Fitting a nanobody to the strands and loops of an IS110 transposase

The site on this IS110 family transposase from Hyphomicrobiales posed a problem of mixed chemistry. Valines and a methionine lay among acidic and basic side chains, and its strands offered backbone groups for hydrogen bonding. A binder had to cover the greasy parts without leaving the polar ones buried and unpaired.

The target sequence: MPRTSPSRLARDLTPVHSHAAAVDIGATMHVAAVSPRCDPEPVRTFGTFTGDLQRLADWFEPCRVATVALEATGVSWIPLYEVLTQRGFAVS

The starting nanobody (VHH): EVQLVESGGGLVQAGGSLRLFCAASGFTFEDYVIAWLRQAPGKRREWVALITSGGRTLYADSVKDRFTISRDNAKNTVSLQMNSLKPEDTAIYFCARHANGEYDLWGQGTQVTVSS

Folding the sequences together gives this model.
Amino acid sequence: MPRTSPSRLARDLTPVHSHAAAVDIGATMHVAAVSPRCDPEPVRTFGTFTGDLQRLADWFEPCRVATVALEATGVSWIPLYEVLTQRGFAVS
Amino acid sequence: EVQLVESGGGLVQAGGSLRLFCAASGFTFEDYVIAWLRQAPGKRREWVALITSGGRTLYADSVKDRFTISRDNAKNTVSLQMNSLKPEDTAIYFCARHANGEYDLWGQGTQVTVSS
């Protein structure tokens, strides 16, 4: 099978533990996931403007998120990385 | 009136398949993220899958490789193909519209029962 990976489009956003979160980075929106133990609606989408990214981070705080895995192609991840690191999250 | 209506639920034997549909009226699906969630008796509601306005799909680990979400923007519908069903998939299935960090419109739900 080719090494171009359609499977990256079916990415698993389920966090491996309660203090982990994951974000699927898009050019126009991000899909973010926290542990279902933190929020009964653990998968949400946010826009890409600074206010949207701050709201994403605001959501992660009461969920006691410590680490965030970003999944992206290109450079669309950079503004979110900056917001999350400024807010004290460990981003990988 | 703005609403979502689920259909396609029913009783199916383990290993079987069902296809759920979510139809929108009063708004255009094309601009929204649509998700499926489910609630089993005595359990908290859990997220199952979503499809973005751009057509990207994401799945809960428990249904990955068995369920497929798709959208038909011309018909204003989203469907959930559910294969290899297990008794653990028994739940009321809801479609929901997501925008701006919130699920702001919900259907009434359709029952899926998987017998062993």

Each effect described here, like each structure, was predicted by computer rather than measured. Residues are numbered sequentially along each chain, not by an antibody scheme. Every candidate was made from, and compared with, the best design so far, called the parent.

1. Serine in place of Glu30, in the binder's CDR1, was predicted to be neutral, so the parent stayed. Neither side chain had a steady contact with the target, which probably left the lost charge with little to affect. Elsewhere, the binder's Asp61 stopped touching the target's Asp12.

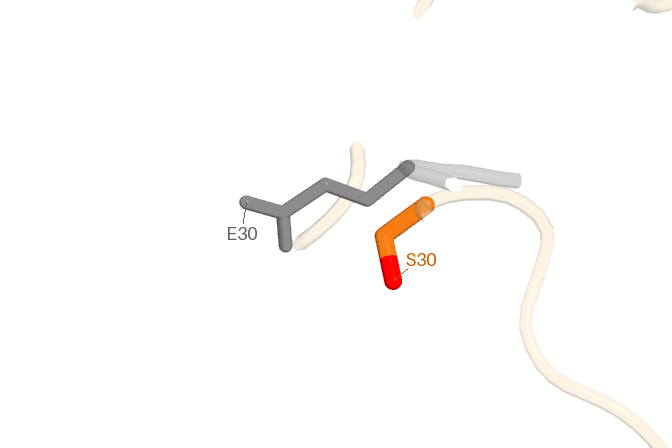
Serine in place of Glu30, with no target residue near enough to draw; close-ups show old side chains in gray, new ones in orange and target residues in blue. In every panel, a dashed line is a polar contact in that particular model; a bond that most other predictions lack is treated as absent in the text.

2. Tyrosines in place of both Leu50 and Leu58, in CDR2, ranked far worse and were dropped. Leu50 had grazed the target's Val31 and Val43, while Leu58 had rested on its Leu13 and Val31. The candidate had no reliable binding pose. Crowding by a larger ring was plausible, but this pair alone could not show which swap was responsible.

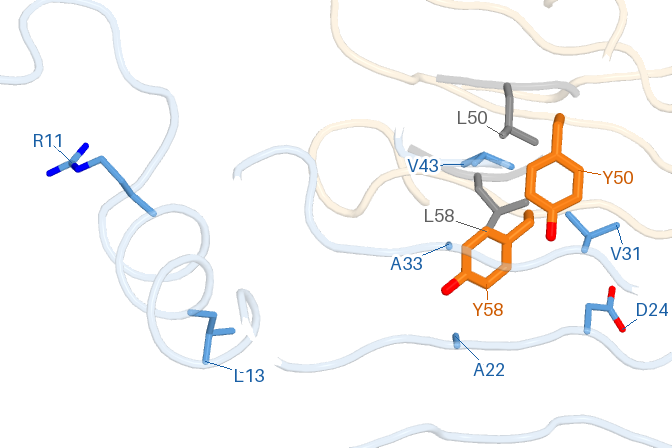
Tyrosines in place of Leu50 and Leu58, near target residues including Leu13, Asp24, Val31 and Val43.

3. Isoleucine in place of Ser53, with tyrosine in place of Leu58, was predicted to stabilize the complex greatly, and this CDR2 pair gave a new parent. Ile53 packed against the target's Met29, which serine had only brushed. Tyr58 kept the contact with Val31, traded Leu13 for Leu9 and added a hydrogen bond to Asp24. A ring tipped with a hydroxyl seemed well suited to a greasy patch beside a carboxylate, though the two swaps shared the credit here. The binder's Leu50 also settled against the target's Thr45.

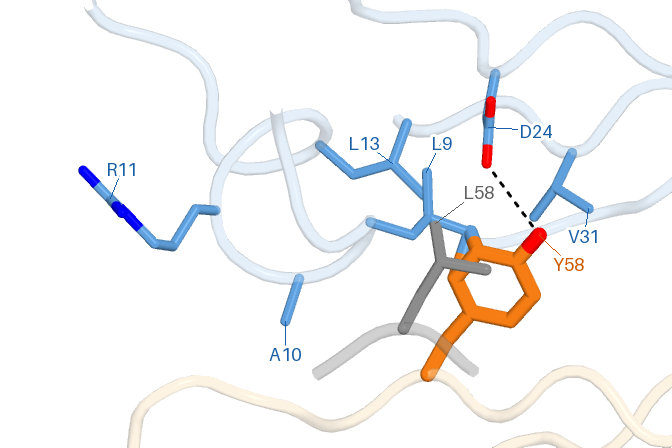
Tyrosine in place of Leu58, with target residues including Leu9, Leu13, Asp24 and Val31.

4. With tyrosine in place of Leu50 and isoleucine in place of Thr52, the predicted effect was strongly negative, and the parent stood. Leu50 had packed on the target's Thr45; Tyr50 spread across Val43, Arg44 and Thr45 and hydrogen-bonded to the Val43 backbone. However, the binder's Tyr103 lost its own bond to that backbone, and its Trp106 left Glu41. Position 52 also slipped off Met29 and only skimmed Val31. The new contacts apparently came at the expense of better ones.

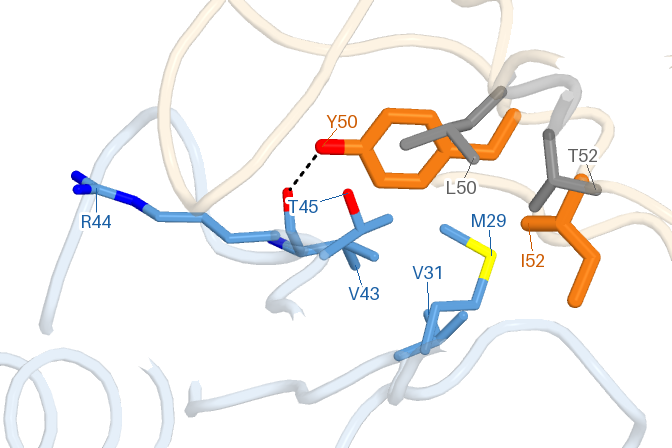
Tyrosine in place of Leu50 and isoleucine in place of Thr52, with the target's Met29, Val31, Val43, Arg44 and Thr45.

5. Lysine in place of Gly101 and leucine in place of Tyr103, both in CDR3, ranked far worse and were discarded. The Gly101 backbone had hydrogen-bonded to the target's Arg44 and to the backbone of Thr45. Tyr103 had lain against Glu41 while bonding to the Val43 backbone. No dependable pose emerged, and either swap could have disturbed this run of bonds along the strand.

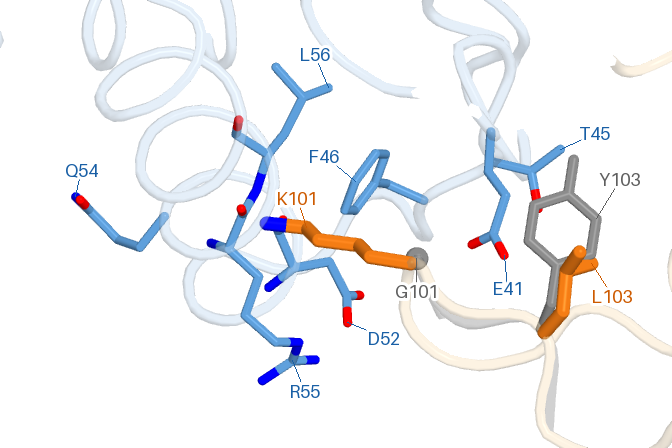
Lysine in place of Gly101 and leucine in place of Tyr103, laid onto the parent's pose near the target's Glu41, Thr45, Phe46 and Arg55.

6. Leucine in place of Tyr58, a return to the starting residue, was predicted to be highly deleterious, so tyrosine remained. Leucine packed on the target's Leu13 and Val31 but could not hydrogen-bond to Asp24, and the binder's Leu50 lost its contact with Thr45. Because Ile53 was still present, this candidate isolated Tyr58 as a major contributor to the earlier gain.

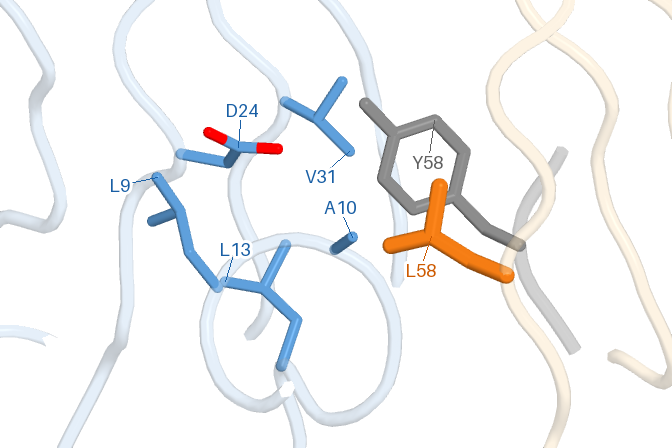
Leucine in place of Tyr58, beside the target's Leu9, Leu13, Asp24 and Val31.

7. Arginine in place of Tyr103 was predicted to destabilize the complex severely and was not kept. A positive charge near the target's Glu41 might have looked attractive, but the candidate found no convincing pose. A flexible, charged chain presumably could not reproduce tyrosine's packing on Glu41 and its bond to the Val43 backbone.

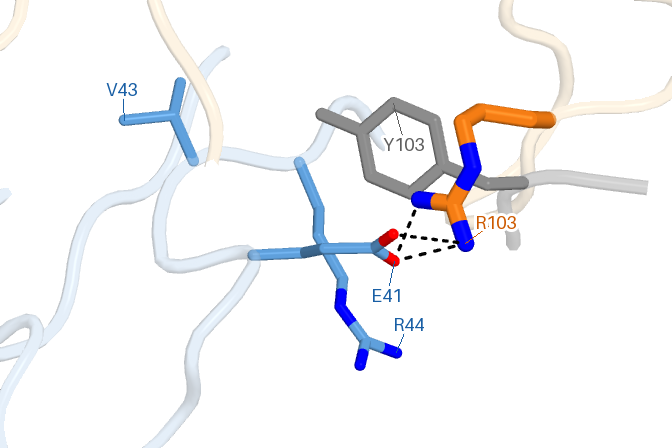
Arginine in place of Tyr103, with the target's Glu41, Val43 and Arg44.

8. Isoleucine in place of Thr52, this time alone, ranked about level with the parent, which was retained. Both residues packed on the target's Met29, so threonine's hydroxyl appeared dispensable. This also pointed to Tyr50, alone or in combination, as the likely trouble in the fourth candidate.

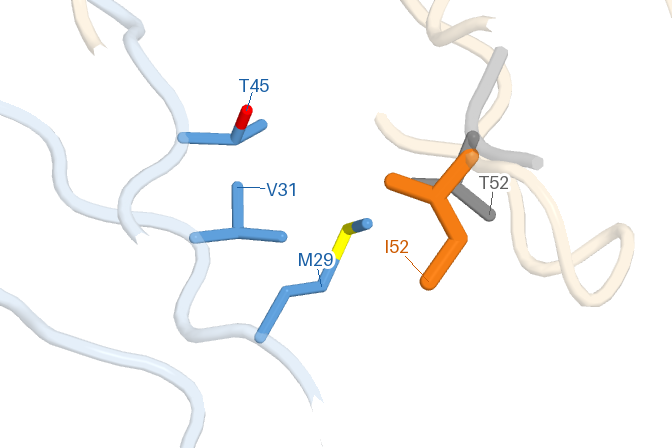
Isoleucine in place of Thr52, with the target's Met29, Val31 and Thr45.

9. Asparagine in place of Thr52 had a large negative predicted effect and was set aside. It still touched the target's Met29, but the binder's Arg56 now sat near the like-charged Arg11 of the target. Threonine and isoleucine both branch at the beta carbon and carry methyl groups, so an amide may have offered methionine a poorer surface or shifted the loop.

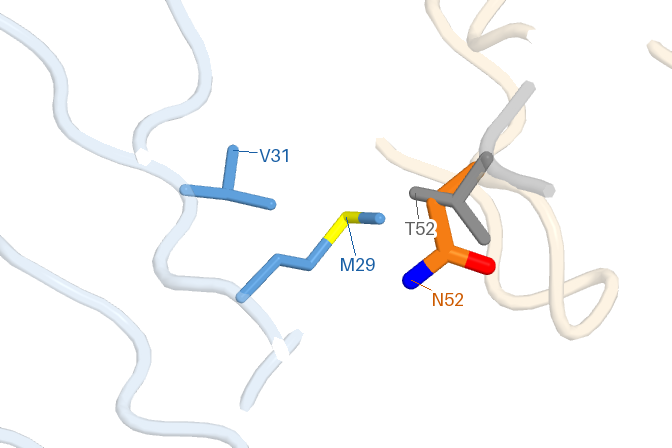
Asparagine in place of Thr52, with the target's Met29 and Val31.

10. Aspartate in place of His98, in CDR3, ranked better and was carried forward. Histidine had packed on the target's Arg44 and Thr45 and hydrogen-bonded to both the side chain and backbone of Thr45. Aspartate gave up the packing but kept both bonds, and the binder's Asn100 gained a hydrogen bond to the target's Arg55. A compact, negative acceptor may have suited this arginine-bearing region, although it formed no salt bridge.

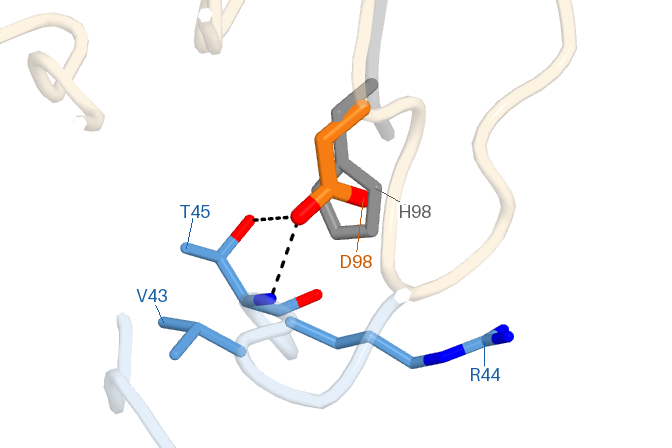
Aspartate in place of His98, with the target's Val43, Arg44 and Thr45.

11. Phenylalanine in place of Gly101 was predicted to be very deleterious, leaving the parent unchanged. Glycine's backbone had bonded to the target's Arg44 and Thr45, whereas this candidate could not be placed with confidence. Such a close backbone approach probably left no room for a ring.

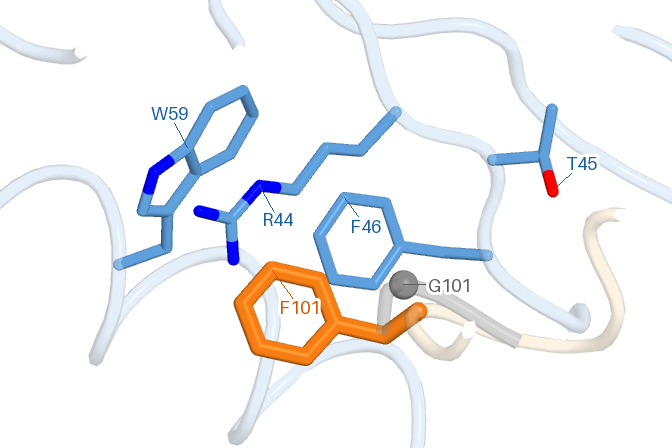
Phenylalanine in place of Gly101, with the target's Arg44, Thr45, Phe46 and Trp59.

12. Alanine in place of Val33, in CDR1, was predicted to be beneficial, and this candidate became the parent. Valine had touched the target's Met29 and Thr45, while alanine touched only Thr45. The smaller side chain may have eased a tight fit, but the contacts alone did not explain the gain.

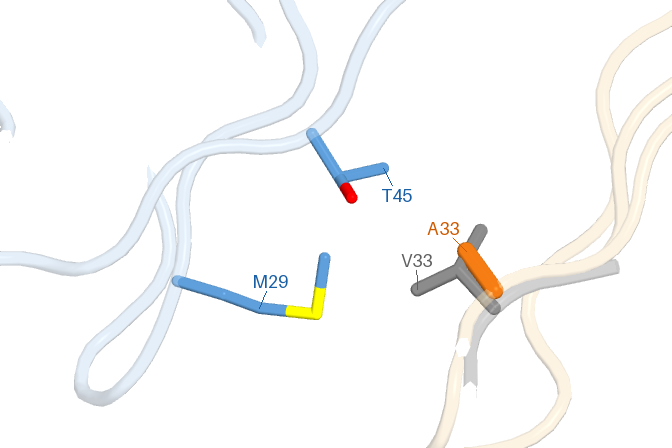
Alanine in place of Val33, with the target's Met29 and Thr45.

13. Isoleucine in place of Leu50, with leucine in place of Ile53, made no appreciable difference to the ranking and was not adopted. Position 50 went from packing on the target's Thr45 to grazing Val43 and Thr45. Position 53, by now only lightly touching Met29, packed against it again, and the binder's Asp98 picked up a contact with Arg44. Small gains and losses may have cancelled.

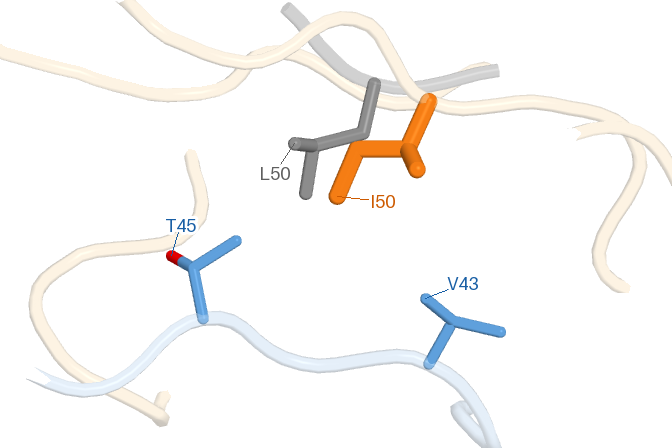
Isoleucine in place of Leu50, with the target's Val43 and Thr45.

14. Tryptophan in place of Gly101 ranked far below the parent and went no further. As with phenylalanine, no trustworthy pose replaced the one in which glycine bonded to the target's Arg44 and Thr45. Bulk again seemed the problem, though the loop may also have needed glycine's backbone flexibility.

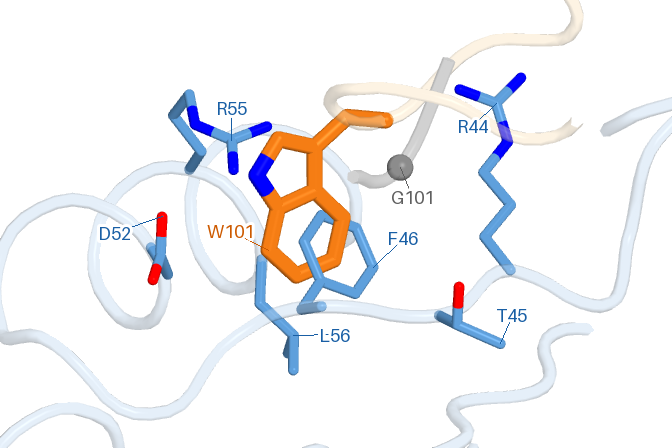
Tryptophan in place of Gly101, laid onto the parent's pose near the target's Arg44, Thr45, Phe46 and Arg55.

15. For asparagine in place of Tyr103, the predicted effect was negative, and tyrosine stayed. Asparagine hydrogen-bonded to the target's Glu41, but lost both the packing against it and the bond to the Val43 backbone. The new bond seemed to compensate only in part.

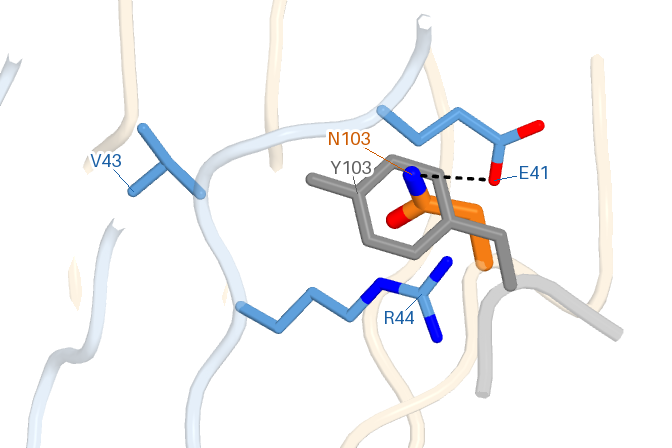
Asparagine in place of Tyr103, with the target's Glu41, Val43 and Arg44.

16. Phenylalanine in place of Tyr103 was predicted to destabilize the complex markedly and was rejected. The ring still lay on the target's Glu41, but the hydrogen bond to the Val43 backbone disappeared. Since the two residues differ only by a hydroxyl, that group appeared to be central to tyrosine's value.

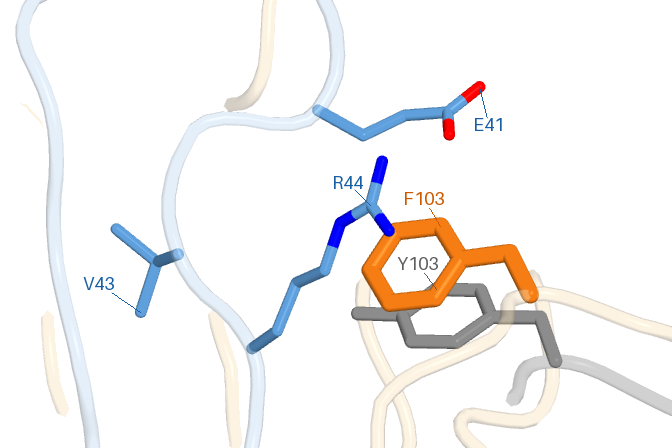
Phenylalanine in place of Tyr103, with the target's Glu41, Val43 and Arg44.

17. Glutamine in place of Tyr103 ranked much worse, so the parent held. Tyrosine's contacts with the target's Glu41 and Val43 gave way to an uncertain pose. Hydrogen-bonding ability alone was evidently not enough, though why glutamine fared worse than asparagine was unclear.

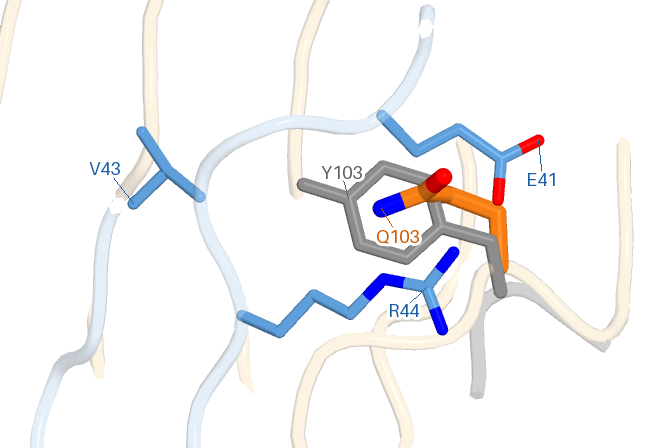
Glutamine in place of Tyr103, laid onto the parent's pose with the target's Glu41, Val43 and Arg44.

18. Asparagine in place of Tyr58, with alanine in place of Tyr103, was predicted to be strongly deleterious and was not taken up. Tyr58 had bonded to the target's Asp24 and packed on Asp24 and Val31, while Tyr103 had engaged Glu41 and Val43. With both rings gone there was no credible pose, and the separate costs could not be told apart.

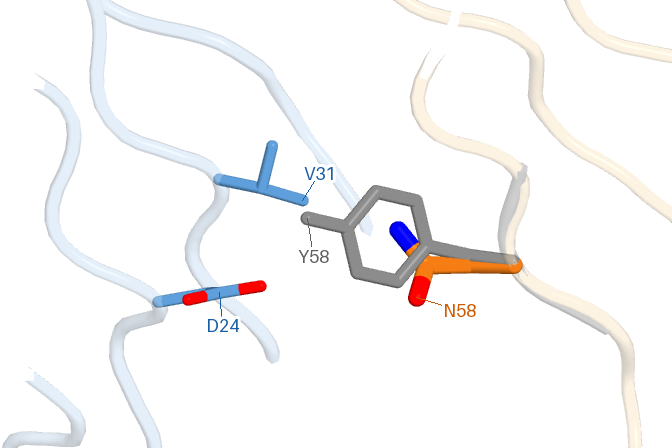
Asparagine in place of Tyr58, laid onto the parent's pose with the target's Asp24 and Val31.

The best design overall was the twelfth candidate, carrying Ala33, Ile53, Tyr58 and Asp98. It ranked far better than the start, and its interface was predicted with confidence.

Its sequence: EVQLVESGGGLVQAGGSLRLFCAASGFTFEDYAIAWLRQAPGKRREWVALITIGGRTYYADSVKDRFTISRDNAKNTVSLQMNSLKPEDTAIYFCARDANGEYDLWGQGTQVTVSS

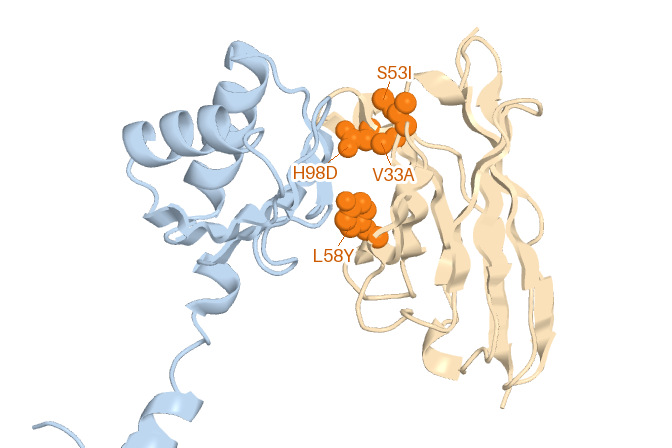
The final complex, with the target in pale blue, the binder in pale orange and side chains that differ from the start as orange spheres.

For this target, the predictions favored a binder that hydrogen-bonded along the strand from Val43 to Thr45. That meant a compact acceptor, aspartate, at binder position 98, glycine at 101, and tyrosine at 103 to cover Glu41 and reach the Val43 backbone. Another tyrosine, at 58, served both the target's greasy Val31 and its acidic Asp24. Around Met29 and Thr45, modest side chains were preferred: alanine at 33, leucine at 50, and threonine or isoleucine at 52.

Several binder residues that were never varied also contributed modelled contacts. Arg45 and Arg56 formed salt bridges with the target's Glu41 and Asp24, Trp47 covered Pro42 and Val43, Trp106 lay on Glu41, and Asn100 bonded to Gly47, Asp52 and Arg55.

The predictions argued against bulk at binder position 101, asparagine at 52, any tested replacement of Tyr58 or Tyr103 and, less directly, tyrosine at 50. Overall, they favored well-placed hydrogen bonds over simply adding more contact.